Reshaping an antibody interface against UPF0235 protein E6K71_10640

The starting design is an antibody Fv whose heavy-chain and light-chain loops rest on several strands and loops of the bacterial UPF0235 protein E6K71_10640. Structures and effects alike are computed, not measured, with each outcome drawn from a comparison of predicted interfaces. Residues are numbered sequentially along each chain.

Target: MRLKLRVTPKSRADEIVGMREDGALHVRVSAAPESGKANDAVIRLLRQVLGLPGSAVRLKAGASSRDKWVELDGIDAAELTRRLGTDRT

Starting design: VH: QVQLQQPGAELVKPGASVRLSCKASGYTFEDYAIYWVRQRPGQGLQSIGGIDLELLLKNFNERFKTKATLTVDKSSSIAYLQLNSLTSEDSAVYYCTRTLGADPDTKDYYWGQGTLVTVSA VL: DIQMTQTTSSLSASLGDRVTISCRASQDIDDELNWYQQKPDGTVKLLIYYANNLQSGVSSRFSGSGSGTDYSLTIKNLEQEDIATYFCQQLYQTSSTFGGGTKLEIK

In silico complex, binder last:
Amino acid sequence: MRLKLRVTPKSRADEIVGMREDGALHVRVSAAPESGKANDAVIRLLRQVLGLPGSAVRLKAGASSRDKWVELDGIDAAELTRRLGTDRT
Amino acid sequence: QVQLQQPGAELVKPGASVRLSCKASGYTFEDYAIYWVRQRPGQGLQSIGGIDLELLLKNFNERFKTKATLTVDKSSSIAYLQLNSLTSEDSAVYYCTRTLGADPDTKDYYWGQGTLVTVSA
Amino acid sequence: DIQMTQTTSSLSASLGDRVTISCRASQDIDDELNWYQQKPDGTVKLLIYYANNLQSGVSSRFSGSGSGTDYSLTIKNLEQEDIATYFCQQLYQTSSTFGGGTKLEIK
Repeated sequence: MRLKLRVTPKSRADEIVGMREDGALHVRVSAAPESGKANDAVIRLLRQVLGLPGSAVRLKAGASSRDKWVELDGIDAAELTRRLGTDRT
Repeated sequence: QVQLQQPGAELVKPGASVRLSCKASGYTFEDYAIYWVRQRPGQGLQSIGGIDLELLLKNFNERFKTKATLTVDKSSSIAYLQLNSLTSEDSAVYYCTRTLGADPDTKDYYWGQGTLVTVSA
Repeated sequence: DIQMTQTTSSLSASLGDRVTISCRASQDIDDELNWYQQKPDGTVKLLIYYANNLQSGVSSRFSGSGSGTDYSLTIKNLEQEDIATYFCQQLYQTSSTFGGGTKLEIK
């Protein structure tokens, strides 16, 4: 499944902010955007929050953009929502 | 050619409900989110909420959580906004928009022409 | 919620003029701001995304600038087709908000 992200780098901490009205998940990371450090931090955060193995979270698009897509294996939308702890109702 | 087709007008009575349609064409419907905005007469734009078709998740502006319901019919490529318990303050133009989609580096936001909702006794 | 303020609600200018439309956020929004054009017939079009990026297919007469809390849209060499209301939108929060709009008229 594809998860659309909006990534804010150089934040105070790594955190999932919540779903945005435009359909992206807002993610903040402390890492700088240079040399792919923010991308690595986003992938680590998602793996930790979702309880997924390393190969199950892959950056598929937007490597140099605040708007990114990751591909997730082994999880569906209902389980994703539950593990993110987000209220979308 | 990308299009979001909305009916031009709806006339409804106070206290009733209405379901506004937004028919998408010219692109892969499931790849994009649909976002709804309203504009009351002489006023600015007000966010209502959106639905992501990849996640099937909704996010409402807090002011609209009980007023509005968002649904989709994927087979027909139609998004719906249902508005409940209408009052004259709900008289507005309601726009649907296509937001984030297949290419995160392209901001191909498209807006429908809007539906004028008039709430009148 | 972050409030977006466009203090000029109406602006009149002549063909060929340069105009600047301002938008102020109640807090730093880190360039996460879009500009939209709403024509008199109600048609809405994205002009500028992330404060200063020109949307594909939009005239280079439009440009965006600013940072932090203060942002501007500049329109050079005004044409009749630029008669519209211009809105800013913050995208910093998960629920976005819009400025009140600036209506541009040509004398």

Heavy-chain Asp31 and Glu54 form salt bridges with target Arg2, Asp52 with target Lys4, and Lys107 with target Asp67. Light-chain Asp30 and Glu32 pair with target Arg66, and Tyr50 lies against target Arg6 and Asp67. Both chains gather around target Glu21. Each step modifies the template, meaning the best design so far.

If the binder is given heavy-chain Asp52→Ile and Asp103→Ser with light-chain Glu32→Asp and Ser95→Pro, it is predicted to bind better. In CDR-H2, Ile52 gives up the salt bridge to target Lys4 and settles against target Met19 and Gly23, while heavy-chain Glu54 takes over the lysine. The shorter light-chain Asp32 switches from target Arg6 and Arg66 to Arg20, and Ser103 and Pro95 remain peripheral. Adding nonpolar contact while keeping Lys4 paired may explain the gain. All four changes enter the template.

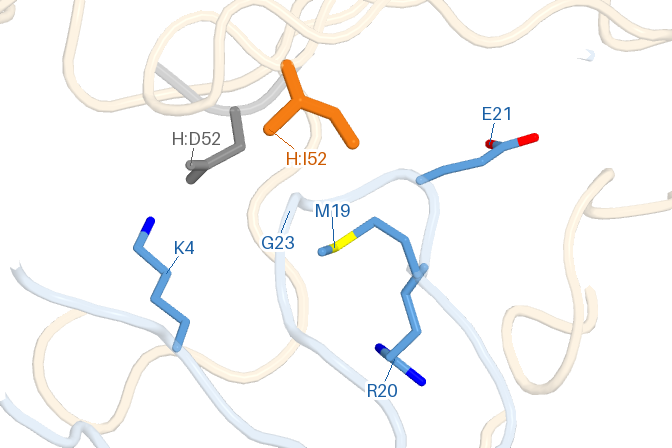
Heavy-chain Asp52→Ile near target Lys4, Met19 and Gly23, with the old side chain gray, the new one orange and target residues blue. Here and below, any dashes link polar atoms that lie close in one sampled model; a bond that most other predictions lack is treated as absent in the text.

The model estimates that heavy-chain Leu57→Phe with Ser103→Arg diminishes binding. The larger Phe57 keeps target Met19 and Thr86 and adds Thr81, but Arg103 brings a positive charge to the fringe of target Lys4. That lysine loses its bonds to heavy-chain Asp31 and Glu54, which may outweigh the extra contact. The template stays.

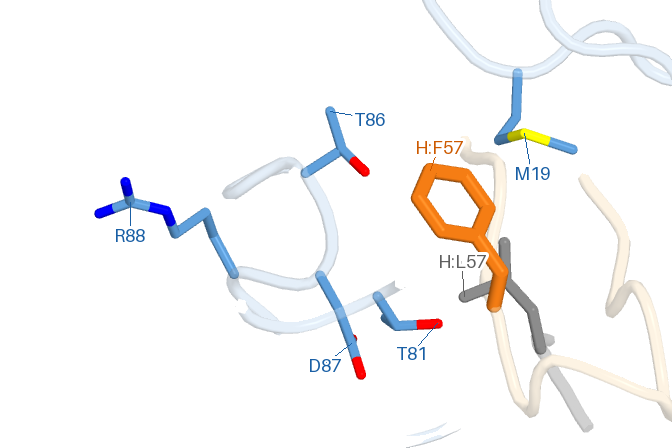
Heavy-chain Leu57→Phe beside target Met19, Thr81 and Thr86.

For predicted binding, heavy-chain Ala102→Thr with light-chain Thr94→Ala is harmful. Thr102, in CDR-H3, only skims the target. Ala94, in CDR-L3, lacks a hydroxyl and drops the hydrogen bond to the backbone of target Met19. Target Lys4 gains a backbone bond from heavy-chain Gly101 but again loses Asp31 and Glu54. Neither change is kept.

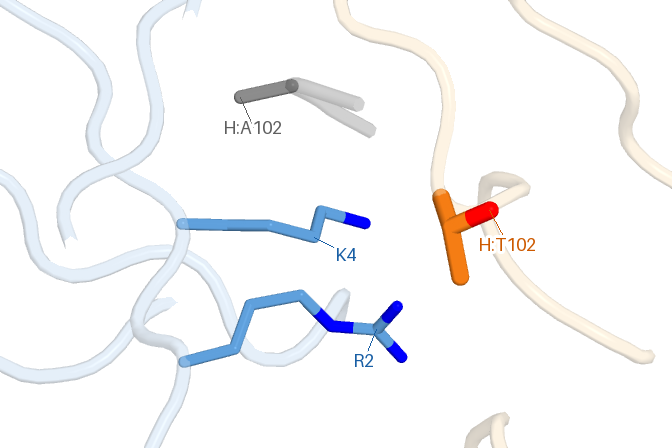
Heavy-chain Ala102→Thr near target Arg2 and Lys4, with the old binder laid onto the new pose.

Carrying heavy-chain Leu57→Met and Leu100→Trp with light-chain Asp32→Trp and Tyr92→Glu, the binder is expected to be far weaker than the template. Met57 stays on target Met19, and Trp100 spreads over target Lys4, Ala24 and Asp67. Trp32 reaches target Arg6, Thr8 and Arg66 but forfeits the Arg20 salt bridge. Glu92 pairs with target Arg28 while letting go of His26. The added bulk seems a poor substitute for the contacts it displaces, and the set is dropped.

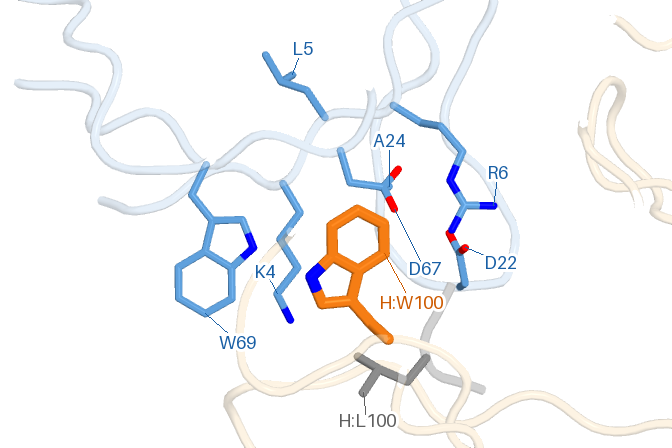
Heavy-chain Leu100→Trp among target Lys4, Ala24 and Asp67.

Here is the forecast for heavy-chain Thr99→Val with light-chain Leu91→Glu: predicted binding deteriorates. Val99 makes fuller contact with target Asp22. Glu91 keeps the backbone hydrogen bond to target Arg20 but puts a negative charge near Asp22, a plausible source of repulsion. Heavy-chain Lys107 also moves from target Asp67 to Asp22, close to the positive Arg20. The template is unchanged.

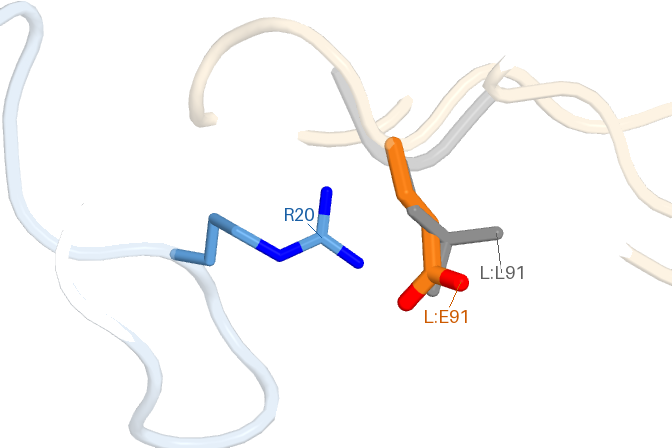
Light-chain Leu91→Glu beside target Arg20.

Set against the template, a variant with heavy-chain Thr99→Val, Ala102→Ile, Asp105→Gly and Lys107→Leu is predicted to bind more weakly. Val99 again meets target Asp22, Ile102 only grazes target Trp69, and position 105 makes no lasting contact in either form. Neutral Leu107 cannot keep the salt bridge to target Asp67, and heavy-chain Pro104 slips off that residue too. Loosening this patch may be the cost, and the variant is set aside.

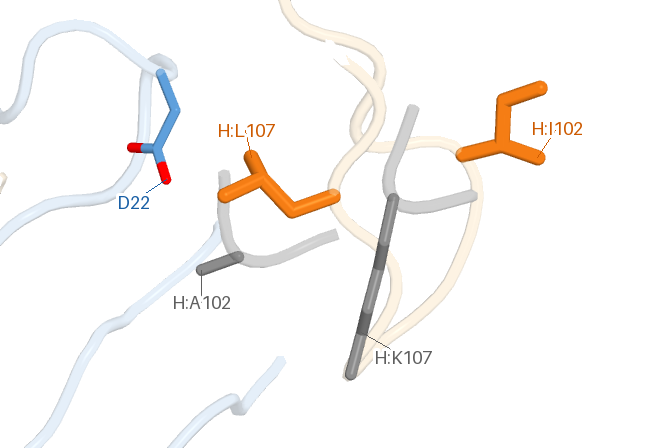
Heavy-chain Ala102→Ile and Lys107→Leu with target Asp22, the old binder laid onto the new pose.

With heavy-chain Ala102→Gly and light-chain Ser96→Arg, the binder is expected to bind worse. Gly102 stays marginal. Arg96 replaces the serine's hydrogen bonds to target Glu21 with a salt bridge, but its long side chain also brings a positive charge near target Arg20. Heavy-chain Ile52 and Leu57 both leave target Met19, so the new pairing may not repay the disturbance. Both changes are discarded.

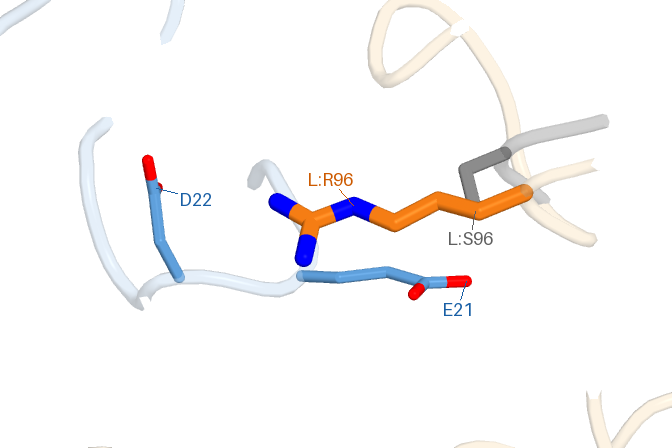
Light-chain Ser96→Arg near target Glu21 and Asp22.

The model estimates that heavy-chain Leu100→Gly with Gly101→Ile boosts binding. The pair moves a bulky side chain one place along CDR-H3. Leu100 only brushed the target, whereas Ile101 makes a backbone hydrogen bond to target Lys4. Heavy-chain Asp105 now bonds to target Ser65 and Asp67, despite sharing the latter's charge, while Lys107 loses its bridge to Asp67. The loop appears to find a better seat, and this variant becomes the template.

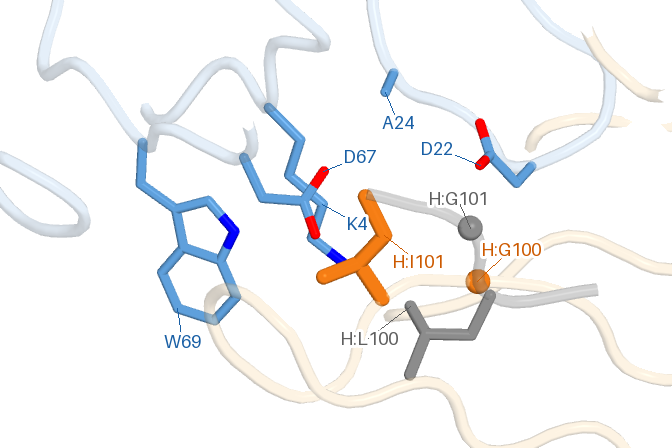
Heavy-chain Leu100→Gly and Gly101→Ile near target Lys4, Asp22 and Asp67, with the old binder laid onto the new pose.

Combining heavy-chain Ile52→Tyr and Ile101→Pro with light-chain Asp32→Glu and Leu91→Ser is expected to harm binding. Tyr52 adds contact with target Glu21 and a hydrogen bond to the Arg20 backbone. Pro101 and Ser91 preserve their backbone bonds, and Glu32 bridges target Arg6 as well as Arg20, although light-chain Asp30 loses target Thr8. These mostly richer contacts do not explain the decline. The template stands.

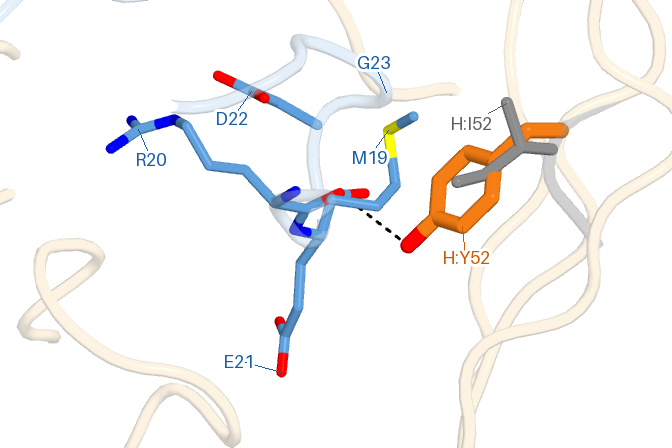
Heavy-chain Ile52→Tyr along target Met19, Arg20, Glu21 and Gly23.

Carrying light-chain Asp32→Tyr and Tyr50→Leu, the binder is predicted to be much weaker than the template. In CDR-L1, Tyr32 lies against target Arg6 and Arg20 but has no charge for a salt bridge. In CDR-L2, Leu50 keeps target Arg6 but lacks the hydroxyl to bond with Asp67. Heavy-chain Asp105 also loses its hydrogen bonds. Removing these polar anchors together plausibly accounts for the drop, and neither change is retained.

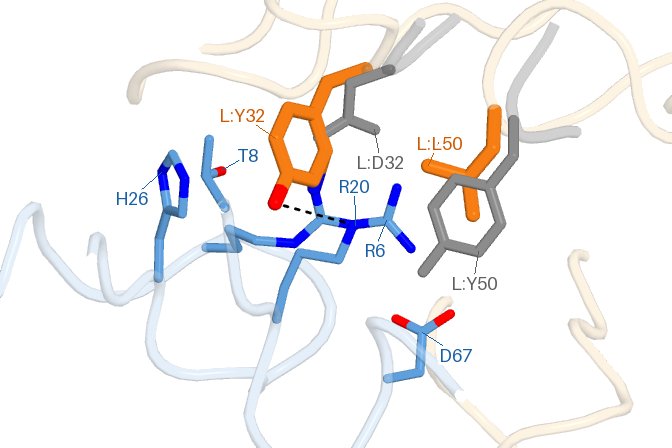
Light-chain Asp32→Tyr and Tyr50→Leu near target Arg6, Arg20 and Asp67.

The prediction for heavy-chain Thr99→Ile with light-chain Leu91→Ser is that binding improves. Ile99 trades a hydrogen bond to the backbone of target Glu21 for close contact with Glu21 and Asp22. Ser91 keeps the backbone bond to target Arg20, as every residue tried there does. Heavy-chain Lys107 loses a salt bridge to target Asp22, so a snugger fit may matter more here than charge pairing. Both changes join the template, sharing the credit.

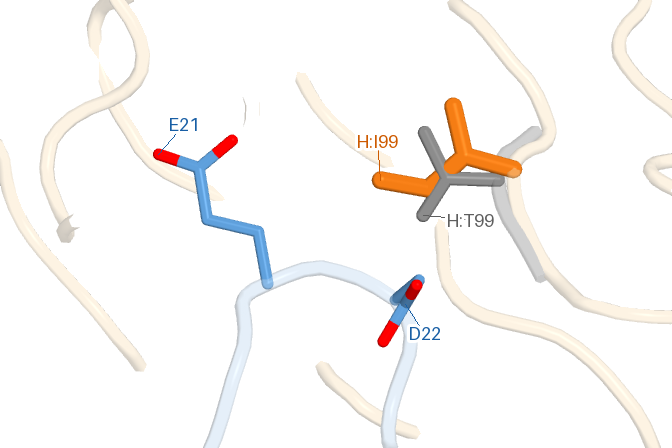
Heavy-chain Thr99→Ile beside target Glu21 and Asp22.

Compared with the template, heavy-chain Pro104→Asn with light-chain Asp32→Glu, Tyr50→Gln and Tyr92→Asn gives weaker modelled binding. Pro104 rested on target Ala61, Gly62 and Asp67, whereas Asn104 finds no stable partner. Gln50 still bonds to target Asp67 but leaves Arg6, and Asn92 loses target Arg28 and most contact with His26. Glu32 adds a bridge to target Arg6, apparently too little to offset replacing three rings with polar amides. The set is dropped.

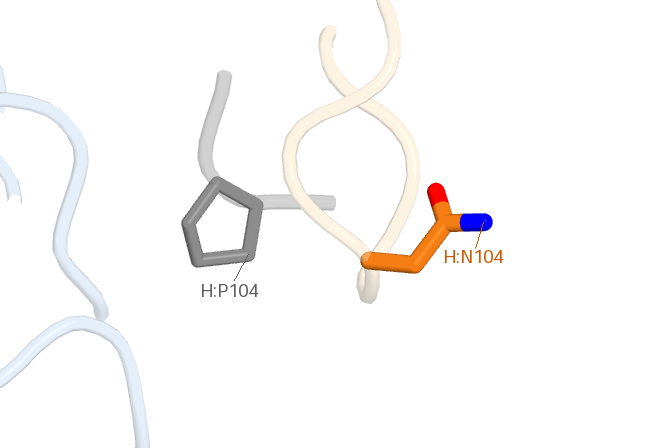
Heavy-chain Pro104→Asn, with the old binder laid onto the new pose and no target residue near enough to draw.

If given heavy-chain Tyr35→Trp and Asp105→Pro, the binder is predicted to bind far worse. Trp35, in CDR-H1, stays against target Glu21 and adds a bond to its backbone. Pro105 touches target Asp67 but loses the hydrogen bonds to it and to Ser65. Proline has no backbone NH to donate and restricts loop shape, which may matter here, though the larger tryptophan could also contribute. The template stays.

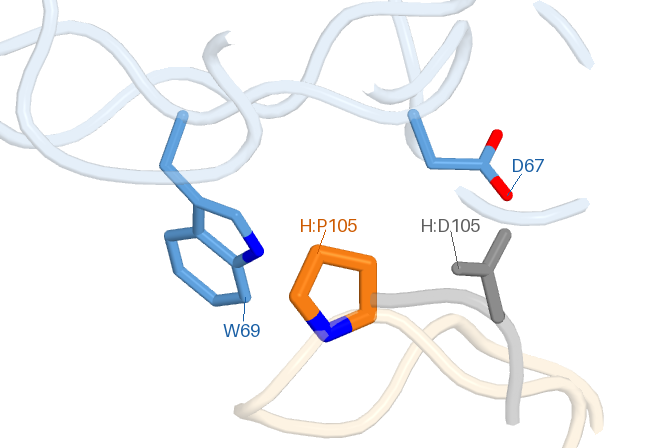
Heavy-chain Asp105→Pro near target Asp67 and Trp69.

The model estimates that heavy-chain Asp105→Gly with light-chain Gln55→His strengthens binding. Gly105 gives up the hydrogen bond to target Ser65 but keeps the backbone bond to Asp67 and removes the negative charge beside it. His55 makes no lasting target contact, so relieved repulsion is the likelier explanation. Gly105 also appeared in the sixth step, but among other changes and before this position engaged the target. Both changes are carried forward.

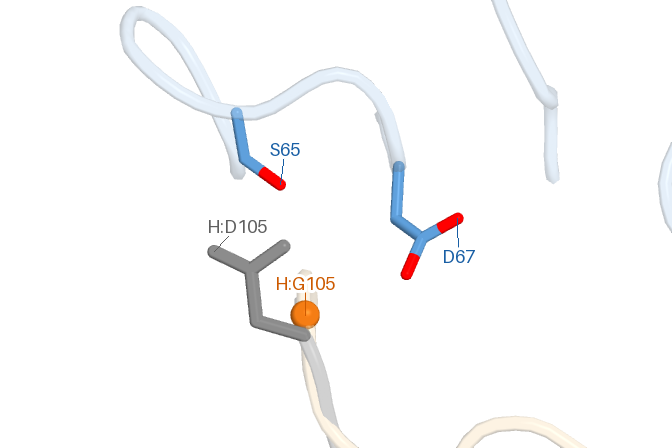
Heavy-chain Asp105→Gly near target Ser65 and Asp67.

For predicted binding, heavy-chain Gly105→Asp with light-chain Asp32→Glu is detrimental. Asp105 regains target Ser65 along with the unfavorable charge beside Asp67, and heavy-chain Pro104 loses target Trp69. Glu32 again bridges target Arg6 and Arg20. The result fits repulsion at Asp67, although Glu32 may share the blame. The template keeps Gly105 and Asp32.

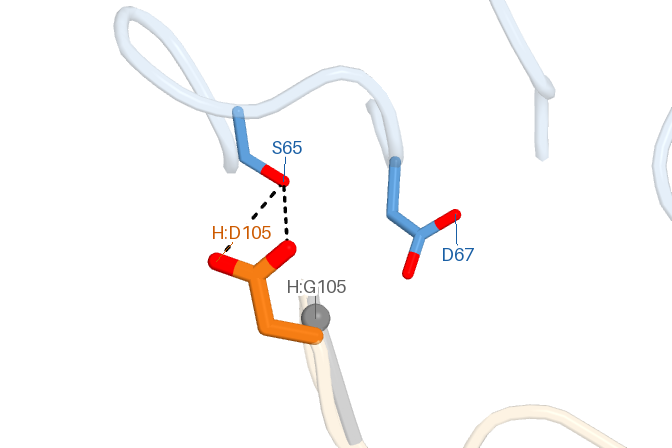
Heavy-chain Gly105→Asp beside target Ser65 and Asp67.

Carrying heavy-chain Tyr35→Ser and light-chain Ser96→Lys, the binder is expected to bind about as well as the template. The small Ser35 gives up most contact with target Glu21, while Lys96 lies along that glutamate and forms a salt bridge with it. Loss and gain may cancel, and the template is left as it is.

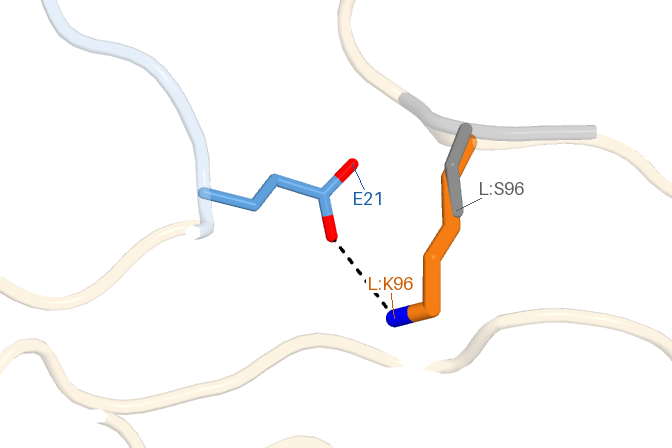
Light-chain Ser96→Lys beside target Glu21.

Here is the takeaway for heavy-chain Ile99→Thr and Ile101→Arg with light-chain Asp32→Glu and Pro95→Ser: computed binding declines. Thr99 returns to hydrogen bonding with the backbone of target Glu21, which loses heavy-chain Ile52 and its bond to Tyr35. Arg101 bridges target Asp22 and Asp67 but approaches the like-charged Arg20. Glu32 adds target Arg6, and Ser95 remains peripheral. The new salt bridges seem not to compensate for a looser fit around Glu21, and none of these changes is kept.

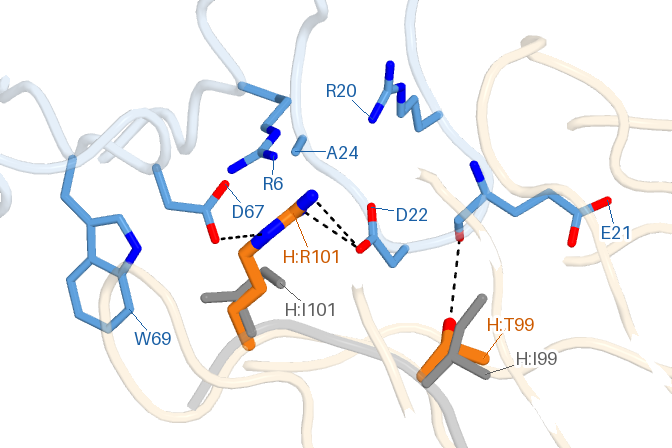
Heavy-chain Ile99→Thr and Ile101→Arg among target Arg20, Glu21, Asp22 and Asp67.

Against the template, heavy-chain Ile52→Asp, Leu55→Lys and Pro104→Trp with light-chain Ser96→Val is predicted to bind far more weakly. In the template, Ile52 and Leu55 cover target Met19, Glu21 and Gly23, Pro104 sits by target Ala61 and Trp69, and Ser96 bonds to Glu21. The variant cannot be placed reliably, so its contacts are unknown. Charging two nonpolar positions, enlarging the proline and removing a hydroxyl could each contribute. The variant is discarded.

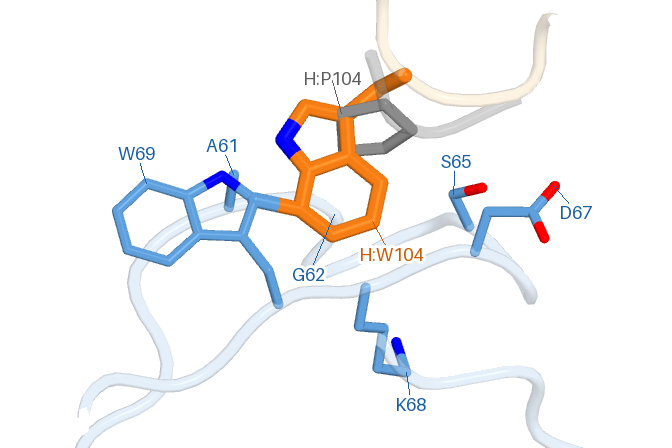
Heavy-chain Pro104→Trp near target Ala61, Gly62, Asp67 and Trp69.

The best design overall comes from the fourteenth step. It has a confidently modelled interface and is predicted to bind far better than the start. It carries heavy-chain Asp52→Ile, Thr99→Ile, Leu100→Gly, Gly101→Ile, Asp103→Ser and Asp105→Gly, with light-chain Glu32→Asp, Gln55→His, Leu91→Ser and Ser95→Pro.

Final design: VH: QVQLQQPGAELVKPGASVRLSCKASGYTFEDYAIYWVRQRPGQGLQSIGGIILELLLKNFNERFKTKATLTVDKSSSIAYLQLNSLTSEDSAVYYCTRIGIASPGTKDYYWGQGTLVTVSA VL: DIQMTQTTSSLSASLGDRVTISCRASQDIDDDLNWYQQKPDGTVKLLIYYANNLHSGVSSRFSGSGSGTDYSLTIKNLEQEDIATYFCQQSYQTPSTFGGGTKLEIK

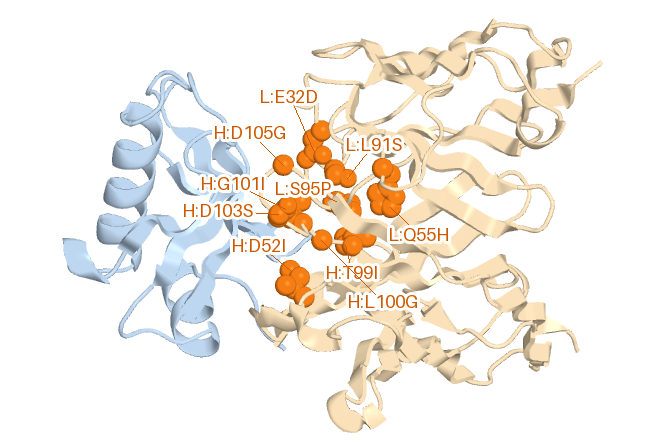
The final complex, with the target pale blue, the binder pale orange and side chains that differ from the start as orange spheres.

Since no change was tested alone, the lessons are inferences from combinations. The predictions favor a close fit around target Met19 to Gly23, provided by aliphatic heavy-chain Ile52, Leu55, Leu57 and Ile99, aromatic heavy-chain Tyr35, and the hydroxyls of light-chain Thr94 and Ser96. They favor acids facing the target's basic residues: heavy-chain Glu54 at Arg2 and Lys4, light-chain Asp30 at Arg66, and the short light-chain Asp32 at Arg20. Around target Asp67, they favor uncharged partners, namely heavy-chain Ile101, a compact Pro104, a Gly105 free to bond through its backbone, and light-chain Tyr50. Light-chain Tyr92 covers target His26 and Arg28.

The predictions lean against binder acids beside target Asp22 or Asp67, arginines that approach target Arg20, proline at heavy-chain 105, and glutamate or aromatics at light-chain 32. On this surface of closely mixed charges, they favor a snug fit with little repulsion over simply adding salt bridges or bulk.